Researcher: An arginine on a helix of arsenate reductase offers a positive charge right beside a tyrosine ring, and our minibinder is modelled against that surface.

The target sequence is MSDTERTYNVLFLCQHNSARSIFGEALLNGLSHTHLRGFSAGSEPGEHIHPLAAELLTSMRIATDALYPKHWDVFKRDDAPTIDFVFSVCDVTLGQTCPTWPGRPVTAHWGIDDPSQIAGEEARRRQAFRKAFYAMRARIQLFANLPIASLDRFRLQAEVDAIGRVDASDTAGAEA

The starting binder is MTREEVYEAIDELYEEAEENNPIEDEDEAYQLLELKLQFKFMARFIPEEQYPEFLKEFERLLR

The two are predicted to dock like this:
Amino acid sequence: MSDTERTYNVLFLCQHNSARSIFGEALLNGLSHTHLRGFSAGSEPGEHIHPLAAELLTSMRIATDALYPKHWDVFKRDDAPTIDFVFSVCDVTLGQTCPTWPGRPVTAHWGIDDPSQIAGEEARRRQAFRKAFYAMRARIQLFANLPIASLDRFRLQAEVDAIGRVDASDTAGAEA
Amino acid sequence: MTREEVYEAIDELYEEAEENNPIEDEDEAYQLLELKLQFKFMARFIPEEQYPEFLKEFERLLR
Repeated sequence: MSDTERTYNVLFLCQHNSARSIFGEALLNGLSHTHLRGFSAGSEPGEHIHPLAAELLTSMRIATDALYPKHWDVFKRDDAPTIDFVFSVCDVTLGQTCPTWPGRPVTAHWGIDDPSQIAGEEARRRQAFRKAFYAMRARIQLFANLPIASLDRFRLQAEVDAIGRVDASDTAGAEA
Repeated sequence: MTREEVYEAIDELYEEAEENNPIEDEDEAYQLLELKLQFKFMARFIPEEQYPEFLKEFERLLR
């Protein structure tokens, strides 16, 4: 039975599907009272979500049991949900030919630095994961409040591109 | 009130809230910043004559 409002399916992509795209899926699915459904995938998925990503999500009381890396080809199958939005959160789509997605989703680059590449002390590495998490959360909250149904495709594309340039991970001026 | 003016008002209210009630918890500090960003973003979608009530709502949520 279909509702009077539809659900929009949103796919977050990164290379390994272990941190940044996992945050996208988890945060979008954690929103209350929305018609949005989040998914994630990668071009070269690992075996497990990153331990520091799992640690952070657990500390935020976000369940991780349904979060796992998967190859983006799973969303090209006939039995996969039709994707309405594809947000690339890593550089993999800048240097690679992106797949053709069924349903011709709106796509945008929501780039976030790879937190797993930060070297050094554990606290510094954990901070990198928090920065990626907060960058994603800010964008997801903006996207969730976008009047998707009232925007034509050109305007919708411009708005999701603009959201991809938002960076809430830097609270400049507070360190003086 | 213009869009530029409402952006300035939002920034000023945010800065006053941070000064009057400094937030030590990182997640709560990000939530306040996210609220500011959301209101600046939403201002692009509402008529300028609604900005006074819009700012009142932002101020209410800062408390």

How do they fit together?

Modeller: All the structures and binding outcomes here come from computation, and none from measurement. That arginine is the target's R137, and the tyrosine is Y134. The binder lies across the site with its second helix. Its E26 pairs with the target's R130, its D27 and E34 with R137, and its R44 with E159. Its F41 and F45 cover a largely nonpolar patch around the target's L146. This design is the current lead until another overtakes it.

Researcher: What does Q31I, in the binder's second helix, do?

Modeller: It is predicted to bind worse. Glutamine and isoleucine both only graze the target's R137, but binder E26 stops packing on Y134, and E34 on R137 and Q141, while binder L37 gains V166. A branched, nonpolar side chain may unsettle this polar stretch.

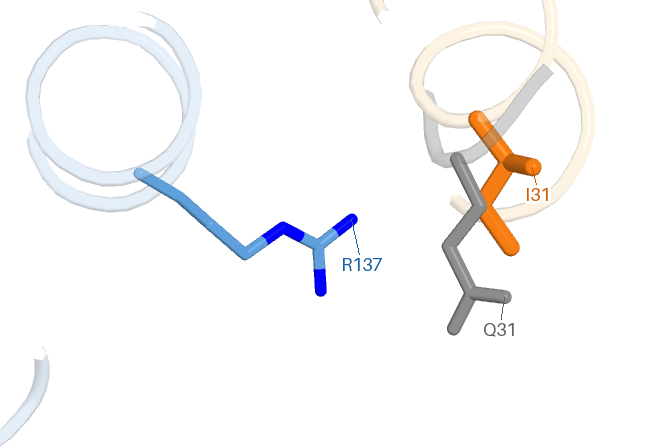
Q31I near the target's R137, with the old side chain gray, the new one orange and target residues blue. Dashes in these pictures mark polar contacts in a single prediction; the discussion ignores those that don't recur across predictions.

Researcher: What about L13I, in the first helix?

Modeller: Predicted affinity is about the same. Neither isomer makes a lasting contact with the target, and the current lead stays.

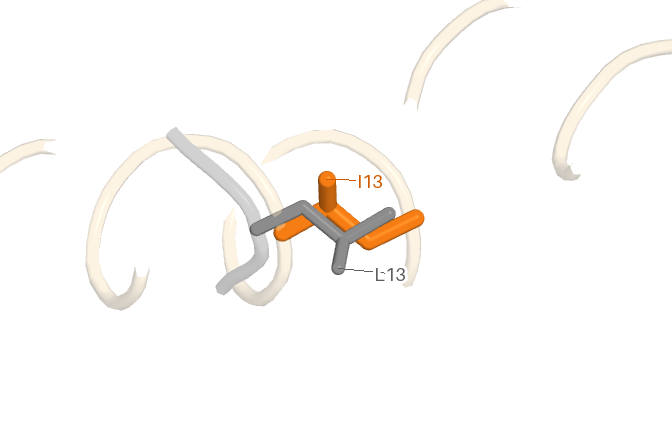
L13I, with no target residue close enough to draw.

Researcher: And D27V, early in the second helix?

Modeller: That is a predicted loss. The aspartate rests against the target's M60 and Y134 and forms a salt bridge with R137. Valine only brushes Y134 and has no charge to offer the arginine, so the lost pairing and packing probably both matter.

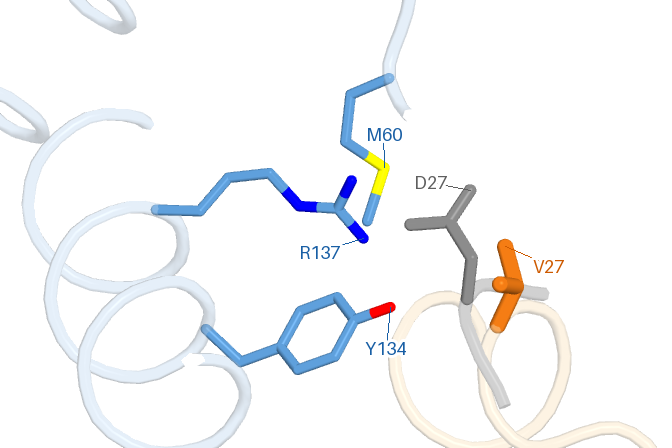
D27V with the target's M60, Y134 and R137.

Researcher: How does F45L fare, at the other end of that helix?

Modeller: It comes out level in the prediction and is not kept. Phenylalanine lies against the target's L146, P147 and E159, whereas leucine retains only E159. Binder F41 also trades L146 for A162. A smaller nonpolar side chain seems adequate here despite the reduced coverage.

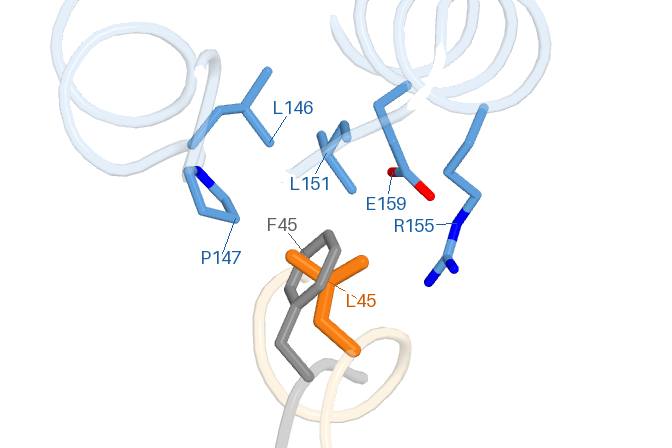
F45L with the target's L146, P147 and E159.

Researcher: What happens with E34W, in the middle of the helix?

Modeller: Predicted affinity is far lower. The glutamate fits against the target's R137, A138 and Q141, with a salt bridge to the arginine and a hydrogen bond to the glutamine. With tryptophan the complex cannot be placed reliably, so any explanation is tentative, but the mutation removes the charge and adds considerable bulk.

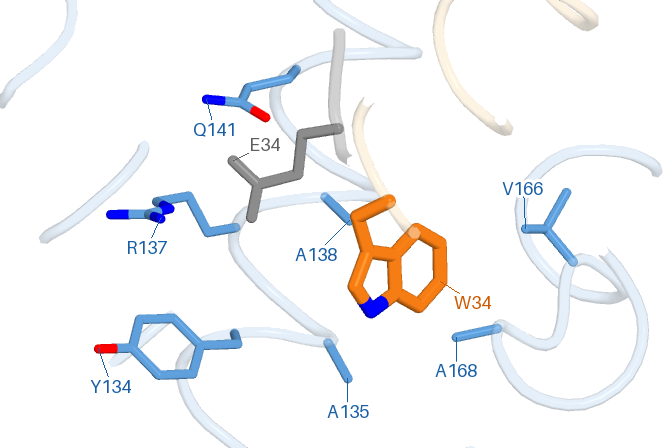
E34W with target residues including R137, A138 and Q141.

Researcher: And F41Y, further along the helix?

Modeller: The calculation disfavors it. Tyrosine keeps phenylalanine's contacts with the target's L142, L146 and I163 and adds a hydrogen bond to E159. A hydroxyl must give up water to enter a nonpolar patch, and the new bond may not repay that cost.

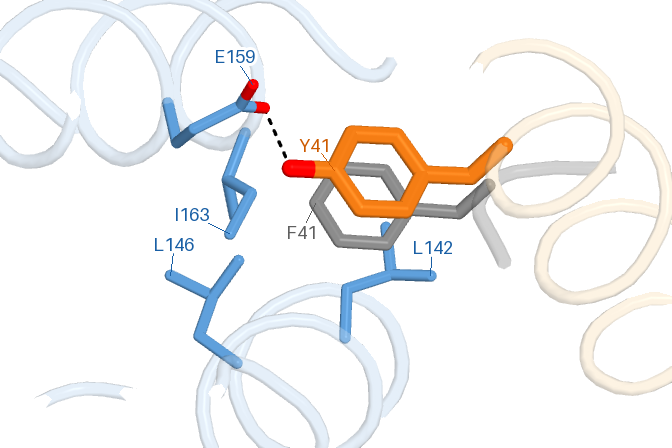
F41Y with the target's L142, L146, E159 and I163.

Researcher: What does E34H give?

Modeller: A large predicted loss. Histidine holds on to the target's A138 but loses glutamate's interactions with R137 and Q141. It is smaller than tryptophan and can form hydrogen bonds, so the missing negative charge looks like the problem the two share.

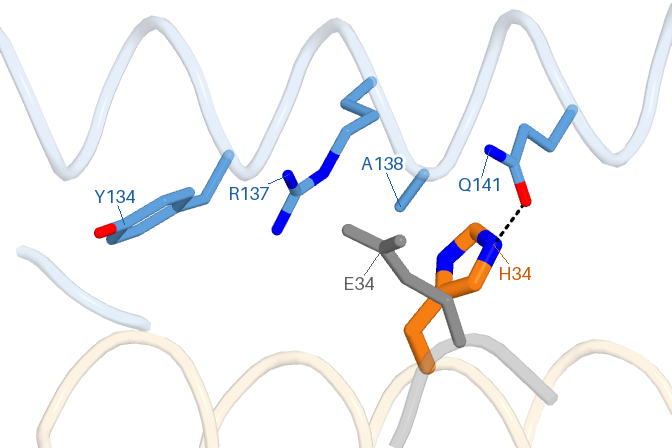
E34H with the target's Y134, R137, A138 and Q141.

Researcher: How about L37F, a turn further on?

Modeller: It comes out far behind in the prediction. Leucine only skims the target's L142, V166 and A168, while phenylalanine presses on V166 and T171. Meanwhile binder E34 stops packing on Q141, and F45 leaves L146 and P147. The larger ring may prop the helix away from its other partners.

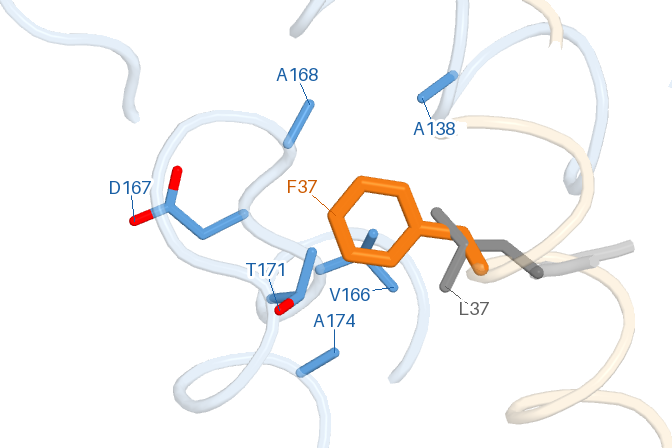
L37F with target residues including V166, A168 and T171.

Researcher: And R44N, near the end of the second helix?

Modeller: Predicted affinity is lower. Arginine forms a salt bridge with the target's E159, while the short, neutral asparagine makes just a glancing contact with R155. The position appears to need reach and positive charge.

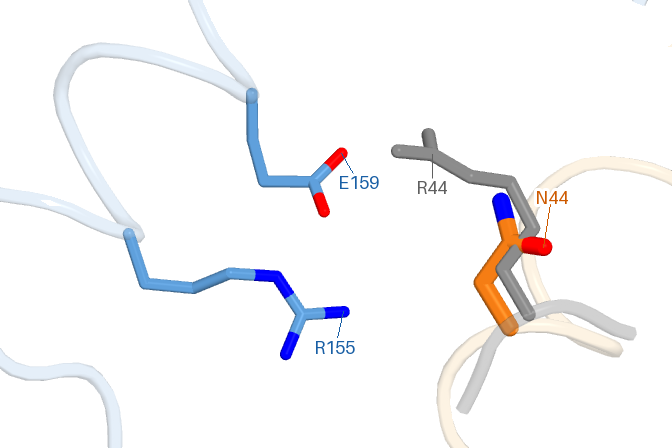
R44N with the target's R155 and E159.

Researcher: What does F54L do, in the third helix?

Modeller: It brings a predicted gain and becomes the current lead. Neither side chain has a persistent target contact, so the interface does not explain this. Leucine might change how the binder's helices fit together.

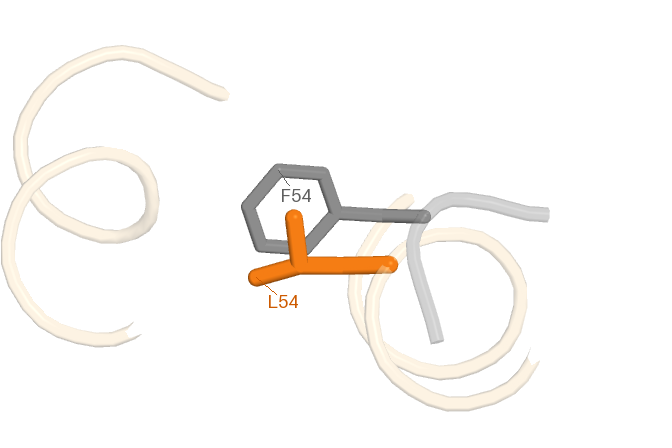
F54L, with no target residue close enough to draw.

Researcher: And Y7S, in the first helix?

Modeller: It is predicted to bind better, so the current lead now carries Y7S and F54L. Neither the large aromatic residue nor the small polar one engages the target steadily, and the contacts leave the result unexplained.

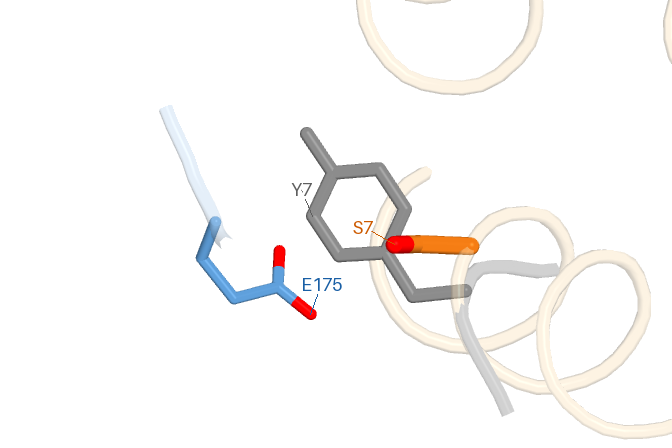
Y7S with the target's E175.

Researcher: What does E34H do on this background?

Modeller: The calculation strongly disfavors it. The current lead's glutamate still bridges to the target's R137 and hydrogen bonds to Q141. The histidine design yields no trustworthy arrangement, so its contacts cannot be read, but the outcome again fits a need for an acid.

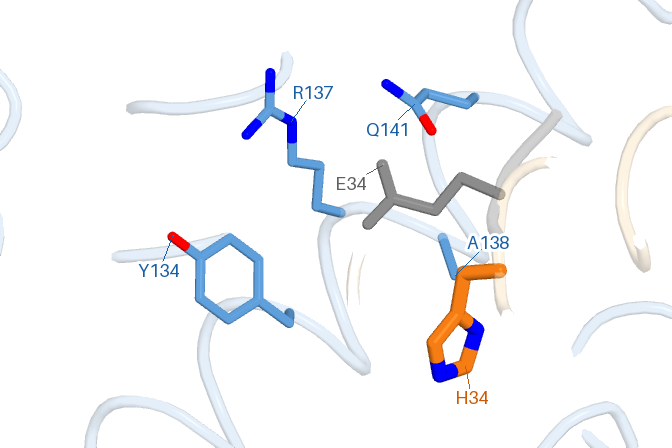
E34H with the target's Y134, R137, A138 and Q141.

Researcher: What about L33R, Q38V and M42R together, all in the second helix?

Modeller: This design comes out ahead in the prediction, and all three enter the current lead. L33 lies against the target's A168 and T171, whereas R33 only grazes A168 and S169. Q38V replaces a hydrogen bond to Q141 with packing against it. M42 has no regular partner, but R42 reaches N145.

Elsewhere, binder Y30 gains A168 and F41 gains N145, while D27 loses a hydrogen bond to Y134 and E34 lets go of Q141. Closer packing around N145 may outweigh the lost hydrogen bonds, but no single mutation can be credited.

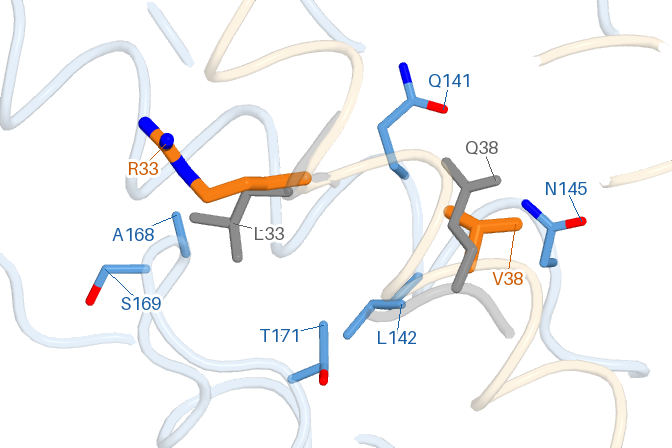
L33R and Q38V with target residues including Q141, N145, A168 and T171.

Researcher: And D25S, in the loop before that helix, combined with Q31E and F41L?

Modeller: Predicted affinity is essentially unchanged, so the current lead stays. Position 25 stays out of steady contact, and E31, like glutamine, only brushes the target's R137. L41 keeps L142, N145 and L146 but loses I163. Binder D27 regains its hydrogen bond to Y134, and V38 picks up N145 as R42 loses it. Leucine may serve at 41, though the mutations could be offsetting one another.

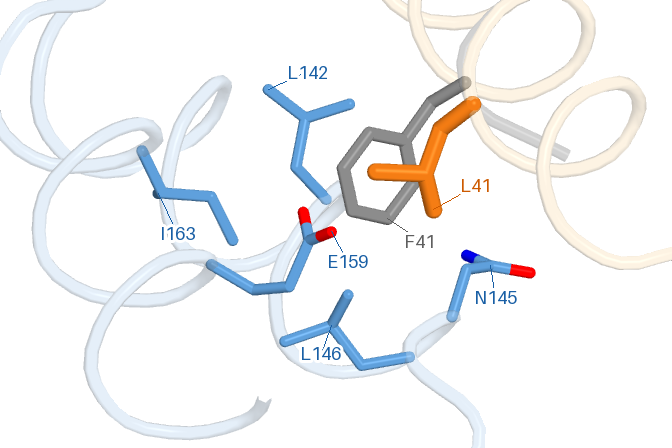
F41L with the target's L142, N145, L146 and I163.

Researcher: How does F45Y fare?

Modeller: It is predicted to bind worse. Tyrosine preserves the packing on the target's L146, P147 and E159 and adds a hydrogen bond to E159. However, binder Y30 loses A168, and F41 and R42 both lose N145. Since leucine is tolerated here on the starting design, the hydroxyl is the likely cause, perhaps by nudging the helix out of place.

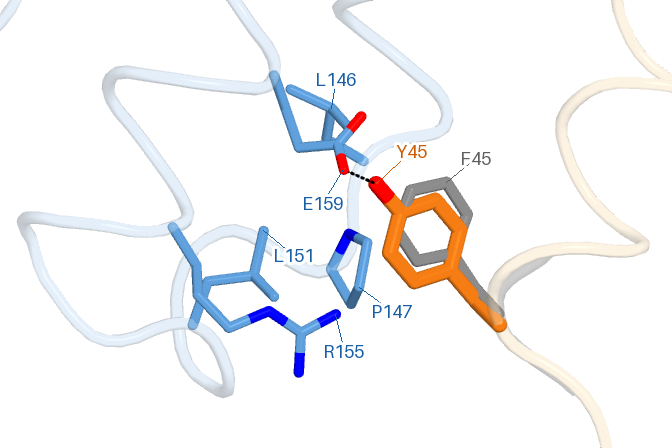
F45Y with the target's L146, P147 and E159.

Researcher: And F41Y on the current lead?

Modeller: It comes out behind in the prediction. The ring stays on the target's L142, L146 and I163 and its hydroxyl bonds to E159, but both it and binder R42 lose N145. As on the starting design, this patch seems to prefer a wholly nonpolar side chain.

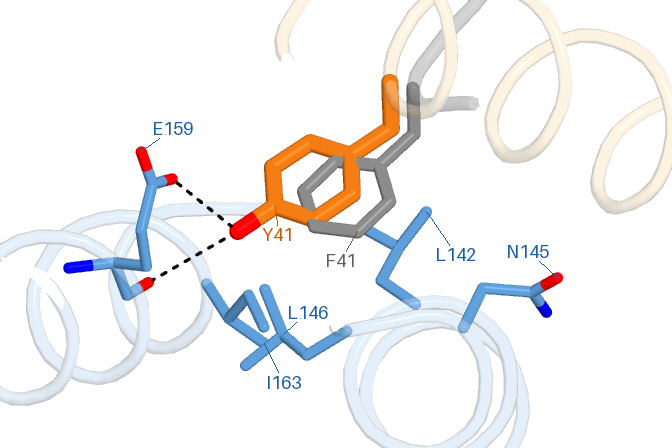
F41Y with the target's L142, N145, L146, E159 and I163.

Researcher: What if F45Y comes with E15R, in the first helix, and I46T, in the loop after the second?

Modeller: The combination is a predicted loss. Positions 15 and 46 have no stable target contact before or after. Y45 keeps phenylalanine's partners, adds the target's L151 and hydrogen bonds to E159, while binder Y30 loses A168. F45Y is disfavored alone, so it could account for this, but the effects of the other two are unresolved.

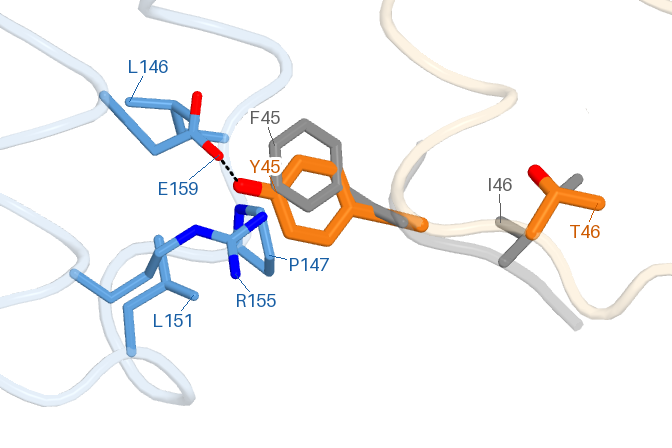
F45Y and I46T with target residues including L146, P147, L151 and E159.

Researcher: What does E34W do on the current lead?

Modeller: It is predicted to bind far worse. Glutamate's salt bridge to the target's R137 disappears, and the binder shifts, with tryptophan lying against Y134, A135, A138 and the loop from V166 to A168. Binder E26 loses R130 and Y134, and D27 leaves M60 and pairs with R130. Y30 picks up K131, and Q31 picks up Y134. The ring's broad contact apparently cannot replace the charge pair that helps position the helix.

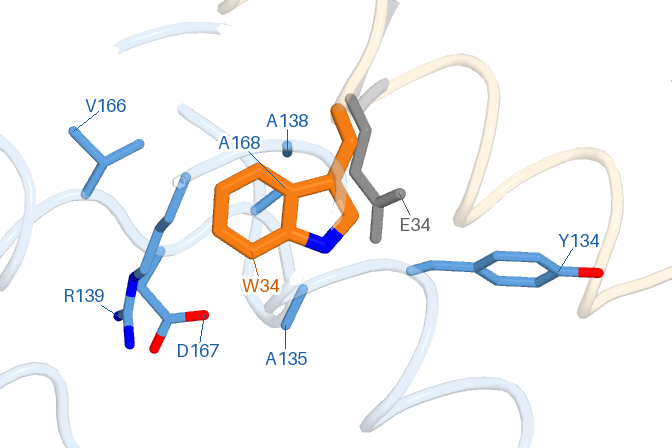
E34W, with the old binder laid onto the new pose, and target residues including Y134, A138, V166 and A168.

Researcher: Which design is best overall?

Modeller: The one carrying Y7S, L33R, Q38V, M42R and F54L. It is predicted to bind far better than the start, and its interface is modelled with confidence.

Its sequence is MTREEVSEAIDELYEEAEENNPIEDEDEAYQLRELKLVFKFRARFIPEEQYPELLKEFERLLR

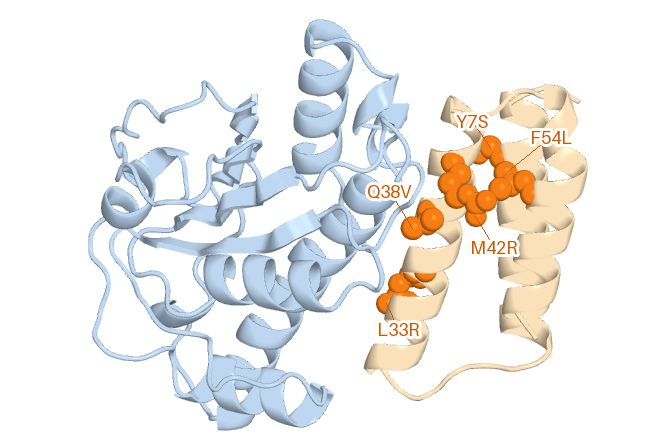
The whole final complex, with the target pale blue, the binder pale orange and side chains that differ from the start as orange spheres.

Researcher: What does this target want from a binder?

Modeller: The predictions favor a helix with acids at one end and nonpolar side chains toward the other. Binder E34 and D27 should stay acidic to pair with the target's R137, with histidine or tryptophan at 34 especially costly. Binder E26 meets Q127 and R130, and Y30 lies on Y134 and A168, though neither is varied here.

Further along, the calculation favors nonpolar residues at binder 41 and 45, over the target's L142, L146, P147 and I163, and arginine at 44 to reach E159, even with the target's R155 nearby. Phenylalanine suits 41 and 45, and leucine is tolerated at 45 and possibly at 41. Binder V38 and R42, against Q141 and N145, are favored as a group with R33, while S7 and L54 help for reasons the contacts do not reveal.

The predictions argue against isoleucine at 31, a bulky ring at 37 and tyrosine at 41 or 45, where an added hydrogen bond comes with lower predicted affinity.